Mutating a nanobody against L-2,4-diaminobutyric acid acetyltransferase

Our target is L-2,4-diaminobutyric acid acetyltransferase from Bordetella parapertussis.

Target sequence: MRKDETSNTSPDISVAQPASALRYHLRPPRRNDGAAIHQLVSECPPLDLNSLYAYLLLCEHHAHTCVVAESPGGRIDGFVSAYLLPTRPDVLFVWQVAVHSRARGHRLGRAMLGHILERQECRHVRHLETTVGPDNQASRRTFAGLAGERGAHVSEQPFFDRQAFGGADHDDEMLLRIGPFTHPPH

Starting nanobody, numbered sequentially along its chain: EVQLVESGGGLVQAGGSLRLSCAASGFTFSSYSFGWYRQAPGKQRVVVASIYADGSTYYPDSVKGRFTISRDNAKNTVYLQMNSLKPEDTAVYYCAKWRGSRIGGSIHWGQGTQVTVSS

The two are predicted to dock like this:
Amino acid sequence: MRKDETSNTSPDISVAQPASALRYHLRPPRRNDGAAIHQLVSECPPLDLNSLYAYLLLCEHHAHTCVVAESPGGRIDGFVSAYLLPTRPDVLFVWQVAVHSRARGHRLGRAMLGHILERQECRHVRHLETTVGPDNQASRRTFAGLAGERGAHVSEQPFFDRQAFGGADHDDEMLLRIGPFTHPPH
Amino acid sequence: EVQLVESGGGLVQAGGSLRLSCAASGFTFSSYSFGWYRQAPGKQRVVVASIYADGSTYYPDSVKGRFTISRDNAKNTVYLQMNSLKPEDTAVYYCAKWRGSRIGGSIHWGQGTQVTVSS
């Protein structure tokens, strides 16, 4: 067989991703997911663990810009919290990306981000923003990959410094900005 | 130089107890989160206890009620008290430190200490 056949013969190739990469079901969170998300994050150092109440509020009020990755057995192995900036709603701000170690090697973080960006609620999003610590190259690679897939520019600038953290012993947070995304067809 | 040095591992009979220690140096101890992980041969390294910078703790169900993580700021040391040990607790145990983040980040690991639980 020709290598074109192995690359993809399906007209809707978003579903034609390799089976191992797609064995998770990506969906918005529900109210009942809050505790499972809290437990997932507690198992994903070095992520900050927020209160269970914060995750309940995200599930209740921001489900449309968040995503969970659900295994066939119903376990939550991935989560993204994100929201549209209230005063710049063409910007999606990504707060947390959690991927359990047992889900590594499935490119799940990038798949979850793409899933959010393709939703009707995000059709007018022109930029994705997040913050990263100065030494967090893994996150930079993930977001650079997303940018490359969408033909978007990546820029980085100072954002929250030690003073913003009250002088605490905390790394600076750099703003990572991805965009503009190409014209939405609509 | 950042160092995490584990000690206190060894051979113990099932039902017994061990206390692991992790001596930390080369950084501001109180601003970091710490954890104990274990790895059996051919298996993934998995968390068995975490203590966050704010003092909150986490334990997976497999050890909850048997293991206790604690920290001593005066000694720059993290402890894992392991009670009611079972043969399935046999593994290399690693101390880890991290600073909280939102998306990924780095974990610094110790060298590990062997725990072997005989039946």

All structures and binding effects here are computed predictions, not measurements.

We begin with T28R/S101W. Binder T28, in CDR1, grazes target D169, while S101, in CDR3, hydrogen-bonds to target P46 and D48. Versus the running best, our starting design, the mutant probably binds worse in the prediction. R28 stays peripheral, and W101 bonds through its backbone to target W95 and Q96 instead. The bulky ring may displace the loop, and we keep neither mutation.

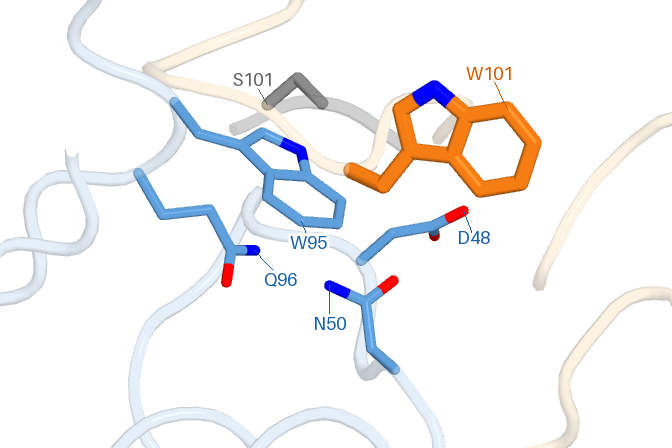
S101W near target D48, W95 and Q96, with the old side chain gray, the new one orange and target residues blue. Only one of the repeated predictions is pictured each time, with dashes for its possible hydrogen bonds; the discussion ignores those that don't recur across predictions.

Next is W98I/R99Y, in CDR3. Binder W98 rests on target P45 and P46, and R99 forms a salt bridge with target D169. In this variant, predicted binding is about as strong as in the running best, which stays. I98 meets target D48, and Y99 meets target H170 and D171. The pose shifts and CDR1 gains contacts with D169, perhaps offsetting the lost bridge.

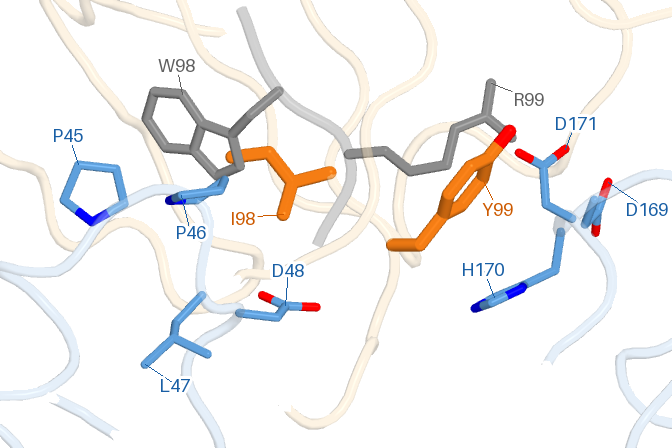
W98I/R99Y with target P45, P46, D48 and D169 to D171.

G100R/G104S replaces two CDR3 glycines. Both brush target P46, with G100 also near target D48 and G104 near target N136. The prediction classifies the pair as affinity-reducing, so we drop it. No reliable pose emerges, and we can only suspect that the loop needs glycine's small size or flexibility at one of these sites.

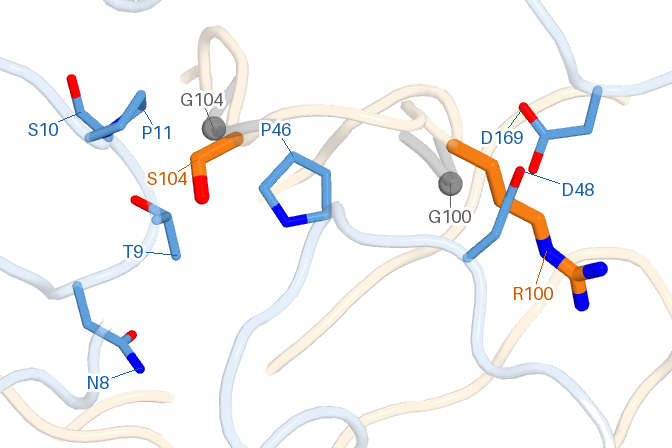
G100R/G104S with target P46, D48 and D169.

G104T/G105W changes neighboring binder glycines that lightly touch target P46 and N136. Benchmarked against the running best, this variant ranks lower for predicted binding and is set aside. Its placement is too uncertain to read contacts from, though crowding by the larger side chains is plausible.

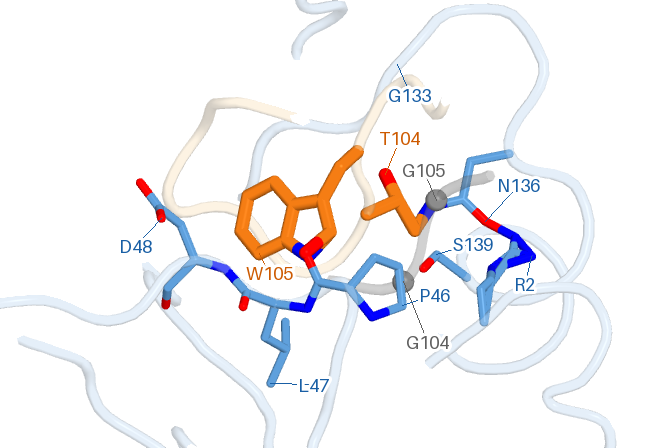
G104T/G105W with target P46, L47, N136 and S139.

Now consider Y52R/R102S. Binder Y52, in CDR2, lies against target L49. Binder R102, in CDR3, contacts target W95, Q96, V97 and T131 and pairs its charge with E173. The predicted effect on binding, judged against the running best, is an improvement. In a shifted pose, R52 keeps L49 and hydrogen-bonds to the target backbone at V41 and L47, while S102 still reaches W95 and T131. Arginine's long reach to backbone carbonyls may help, but we cannot separate the mutations. Both carry forward.

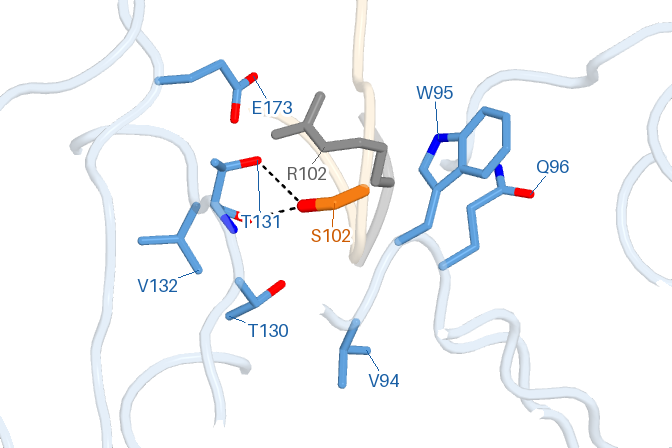
R102S with target W95, Q96, T131 and E173.

R52Y/I103T reverts that arginine and changes CDR3's I103, which nestles among target Q96, V97, V132, S139 and F143. Versus the running best, it is predicted to bind worse, and we discard it. Y52 bonds to the backbone of target S42 in place of V41 and L47, and T103 bonds to target W95 and S139. Losing arginine's backbone bonds may be the cost.

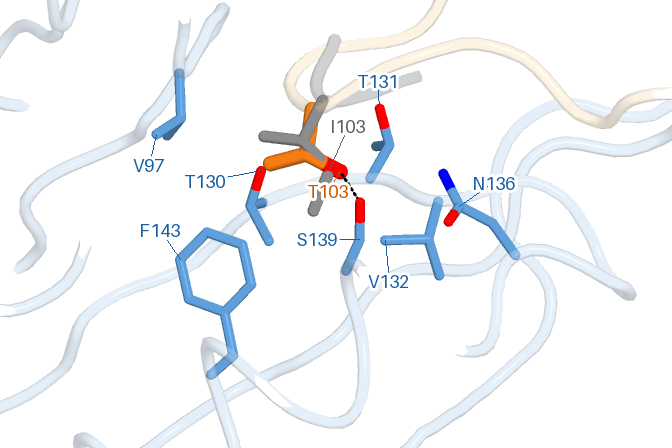
I103T with target V97, S139 and F143.

R52D/I103T alters the same two binder residues, this time putting an acid where arginine holds the target backbone. In this variant, modelled binding is far weaker than in the running best, which stands. There is no trustworthy pose, but only position 52 differs from the previous trial. Aspartate's side chain cannot donate those hydrogen bonds, and nearby target D48 may repel it.

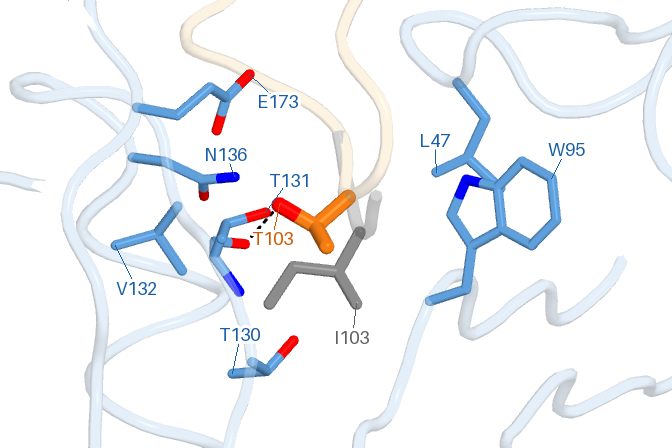
I103T with target W95, T131, N136 and E173.

R52Y/Y58N/I103T revisits those sites and adds CDR2's Y58, which leans on target E43 and P45. The prediction classifies it as affinity-reducing, so it goes no further. The pose moves, leaving Y52 only skimming the target, N58 against target S42, and T103 bonded to target T131, N136 and S139. Again, the missing arginine is a reasonable suspect.

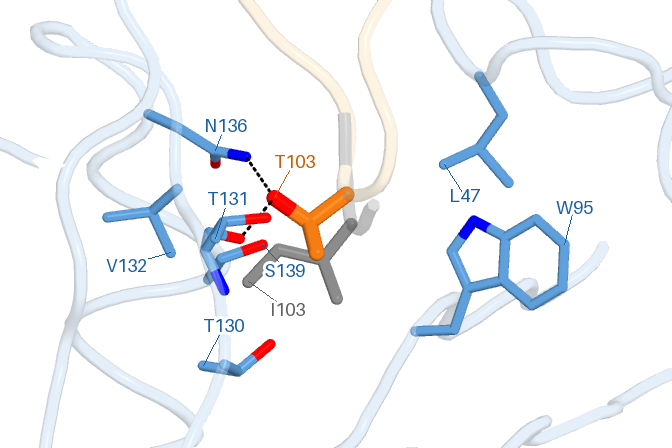
I103T with target T131, N136 and S139.

With R52D/Y58N/S106N, we change the same CDR2 contacts along with CDR3's S106, which bonds to the backbone of target D135. Benchmarked against the running best, it ranks far lower for predicted binding and is dropped. No dependable structure explains this, although both designs with aspartate at binder position 52 fare very poorly.

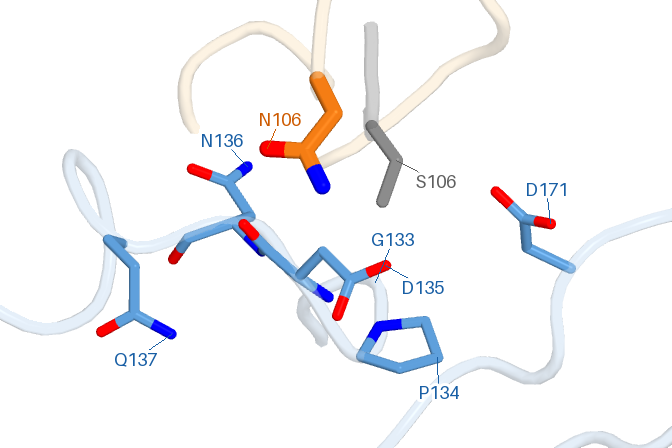
S106N with target P134, D135 and N136.

R99P/G100R/S101H rewrites three CDR3 residues that hydrogen-bond to target D169, D48 and E173, respectively. The predicted effect on binding, judged against the running best, is a large reduction, and we keep none of them. The pose is unresolved. Proline restricts the backbone, and losing the adjacent glycine could compound the strain.

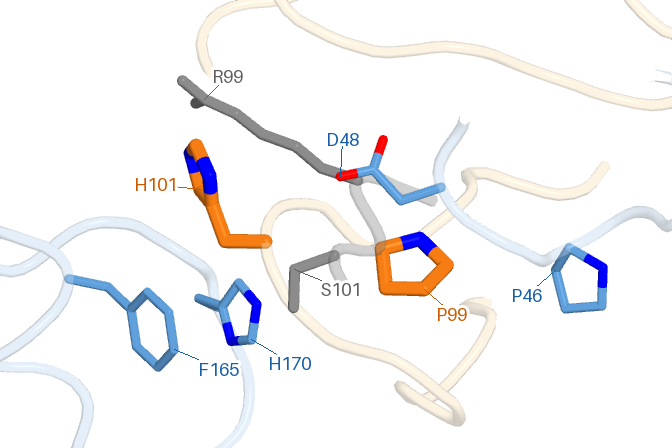
R99P/S101H with target P46, D48, F165 and H170.

G100Q/S101N puts amides at the binder positions that bond to target D48 and E173. Versus the running best, it is expected to bind about equally well, so nothing changes. Q100 keeps backbone bonding to D48 and touches target P46, while N101 bonds to target W95 and H170. Position 100 apparently has room for a side chain.

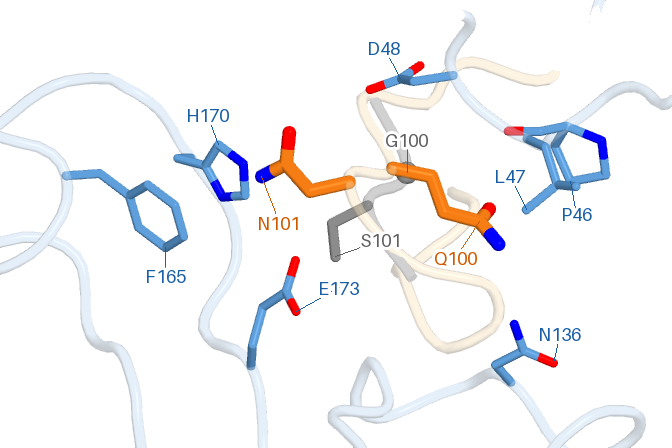
G100Q/S101N with target P46, D48, H170 and E173.

In Y32T/S101I, we replace CDR1's Y32, which holds target D169, and again the serine that bonds to target E173. Here computed binding is about as strong as in the running best, which we retain. The pose shifts, T32 finds no lasting partner, and I101 settles against target F165 and H170. That nonpolar contact may balance the lost hydrogen bonds.

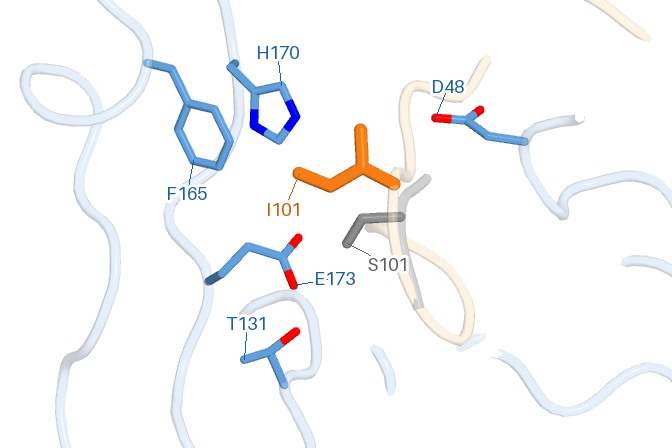
S101I with target D48, F165, H170 and E173.

T28H/G104H changes two binder residues whose backbones bond to target D169 and N136, respectively. The prediction classifies this pair as affinity-reducing, and we leave it behind. H28 preserves its bond, but H104 gives up N136 and lies against target P46 and V99. That points toward position 104, although no trial changes it alone.

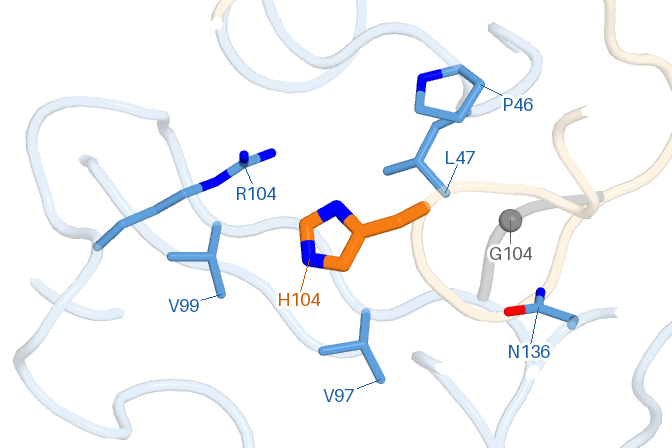
G104H with target P46, V99 and N136.

W98L/S106R removes the binder's ring on target P45 and P46 and its serine bond to target D135. Benchmarked against the running best, it ranks lower for predicted binding and is not kept. L98 still touches P46, and R106 forms salt bridges with target D135 and D171. However, the pose shifts and binder R52 loses its bonds to the target backbone, which may outweigh the new charge pairs.

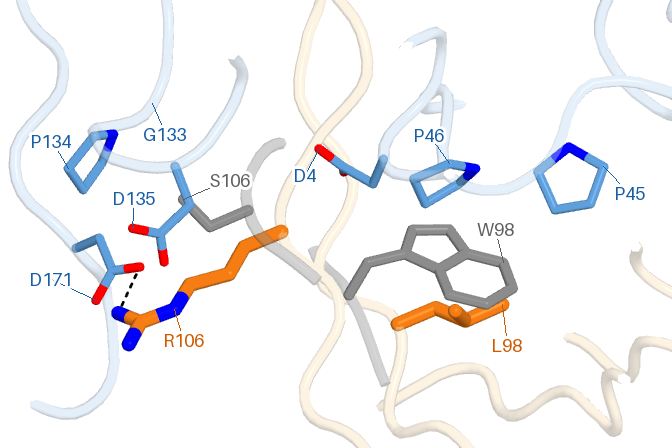
W98L/S106R with target P45, P46, D135 and D171.

Now take G100L/I103T. Binder G100 bonds through its backbone to target D48, and I103 sits by target V97, V132 and F143. The predicted effect on binding, judged against the running best, is an improvement, and both mutations carry forward. In a shifted pose, L100 rests on D48 and makes backbone bonds along target D169, H170 and D171. T103 bonds to target T131, N136 and S139, and binder S33, R52 and A53 engage D169. Since I103T also appears in losing designs, leucine or the combination may be responsible.

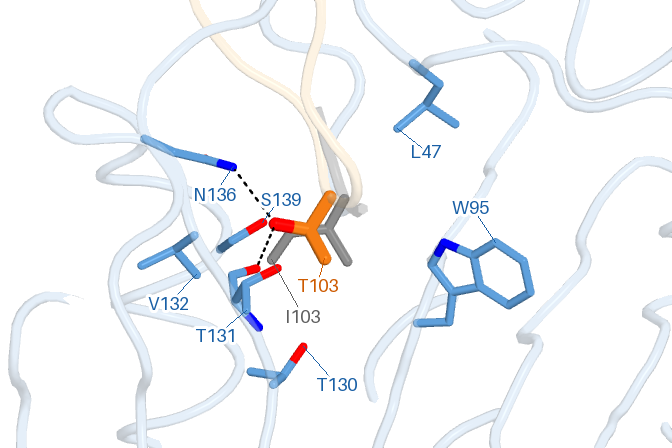
I103T with target T131, V132, N136 and S139.

Y58F/L100G removes the hydroxyl from binder Y58, which hydrogen-bonds to target S42, and the leucine lying beside target D169 and H170. Versus the running best, it is predicted to bind far worse, so we reject it. F58 still touches S42, but G100 bonds only to target D48, and binder S33, R52 and A53 lose their bonds to D169. This suggests that leucine organizes the pose, though the hydroxyl may matter too.

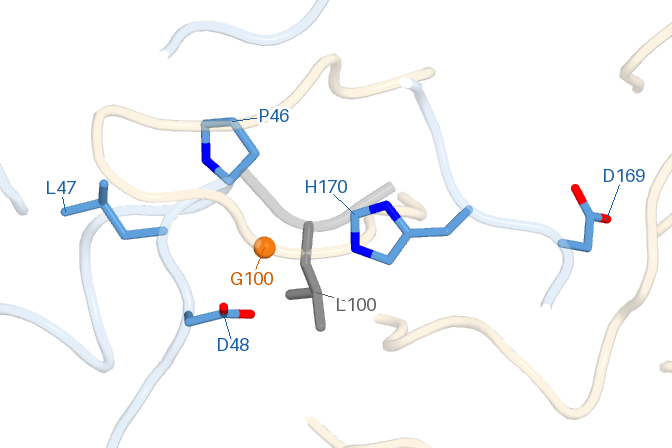
L100G with target D48, D169 and H170.

S31D/A53S/W98L spans all three binder loops. S31 grazes target R162, A168 and D169, A53 bonds through its backbone to D169, and W98 covers target P45 and P46. In this variant, predicted binding is slightly stronger than in the running best, and we adopt it. The new residues make only glancing contacts, which do not explain the gain. It may come from a shifted pose in which binder Y37 and R52 bond to the target backbone at P45 and L49, respectively.

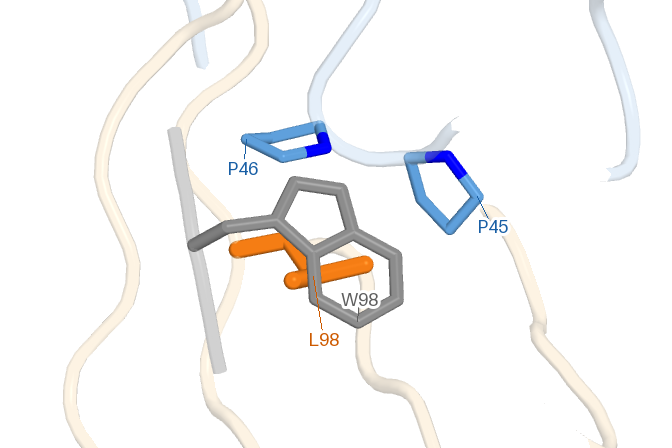
W98L with target P45 and P46.

That gives us the overall best, S31D/Y52R/A53S/W98L/G100L/R102S/I103T. It is predicted to bind far better than the start, with moderate confidence in the modelled interface.

Final sequence: EVQLVESGGGLVQAGGSLRLSCAASGFTFSDYSFGWYRQAPGKQRVVVASIRSDGSTYYPDSVKGRFTISRDNAKNTVYLQMNSLKPEDTAVYYCAKLRLSSTGGSIHWGQGTQVTVSS

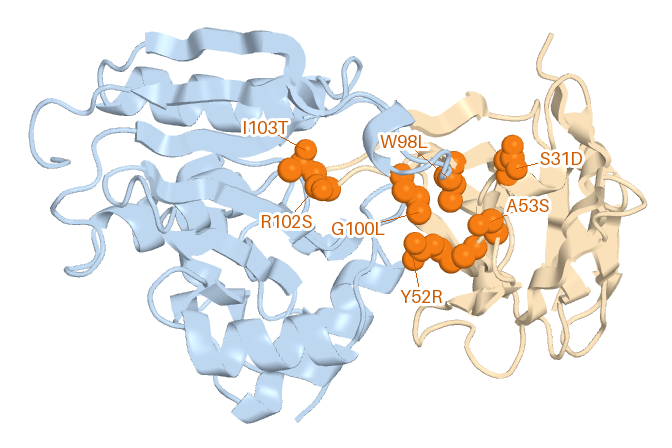
The final complex, with the target pale blue, the binder pale orange and side chains that differ from the start as orange spheres.

So what does this target want? The predictions favor a CDR3 that makes extensive use of its backbone. Leucine suits binder position 100, between target P46 and D48 and the stretch from D169 to D171. Small polar residues at 101 to 103 reach target E173, T131, N136 and S139, and glycines at 104 and 105 bond to target N136 and P46. Outside that loop, they favor arginine at 52, paired with target D48, and tyrosine at 58, against target S42 and L49, supported by binder S33 on target D169 and binder Y37 on target P45.

The predictions disfavor losing the binder's R52, especially to an acid, returning L100 to glycine, and replacing G104. Designs with proline at 99, arginine at 100 or an aromatic ring at 101 also tend to rank lower. Because every trial combines mutations, these preferences for individual positions remain inferences.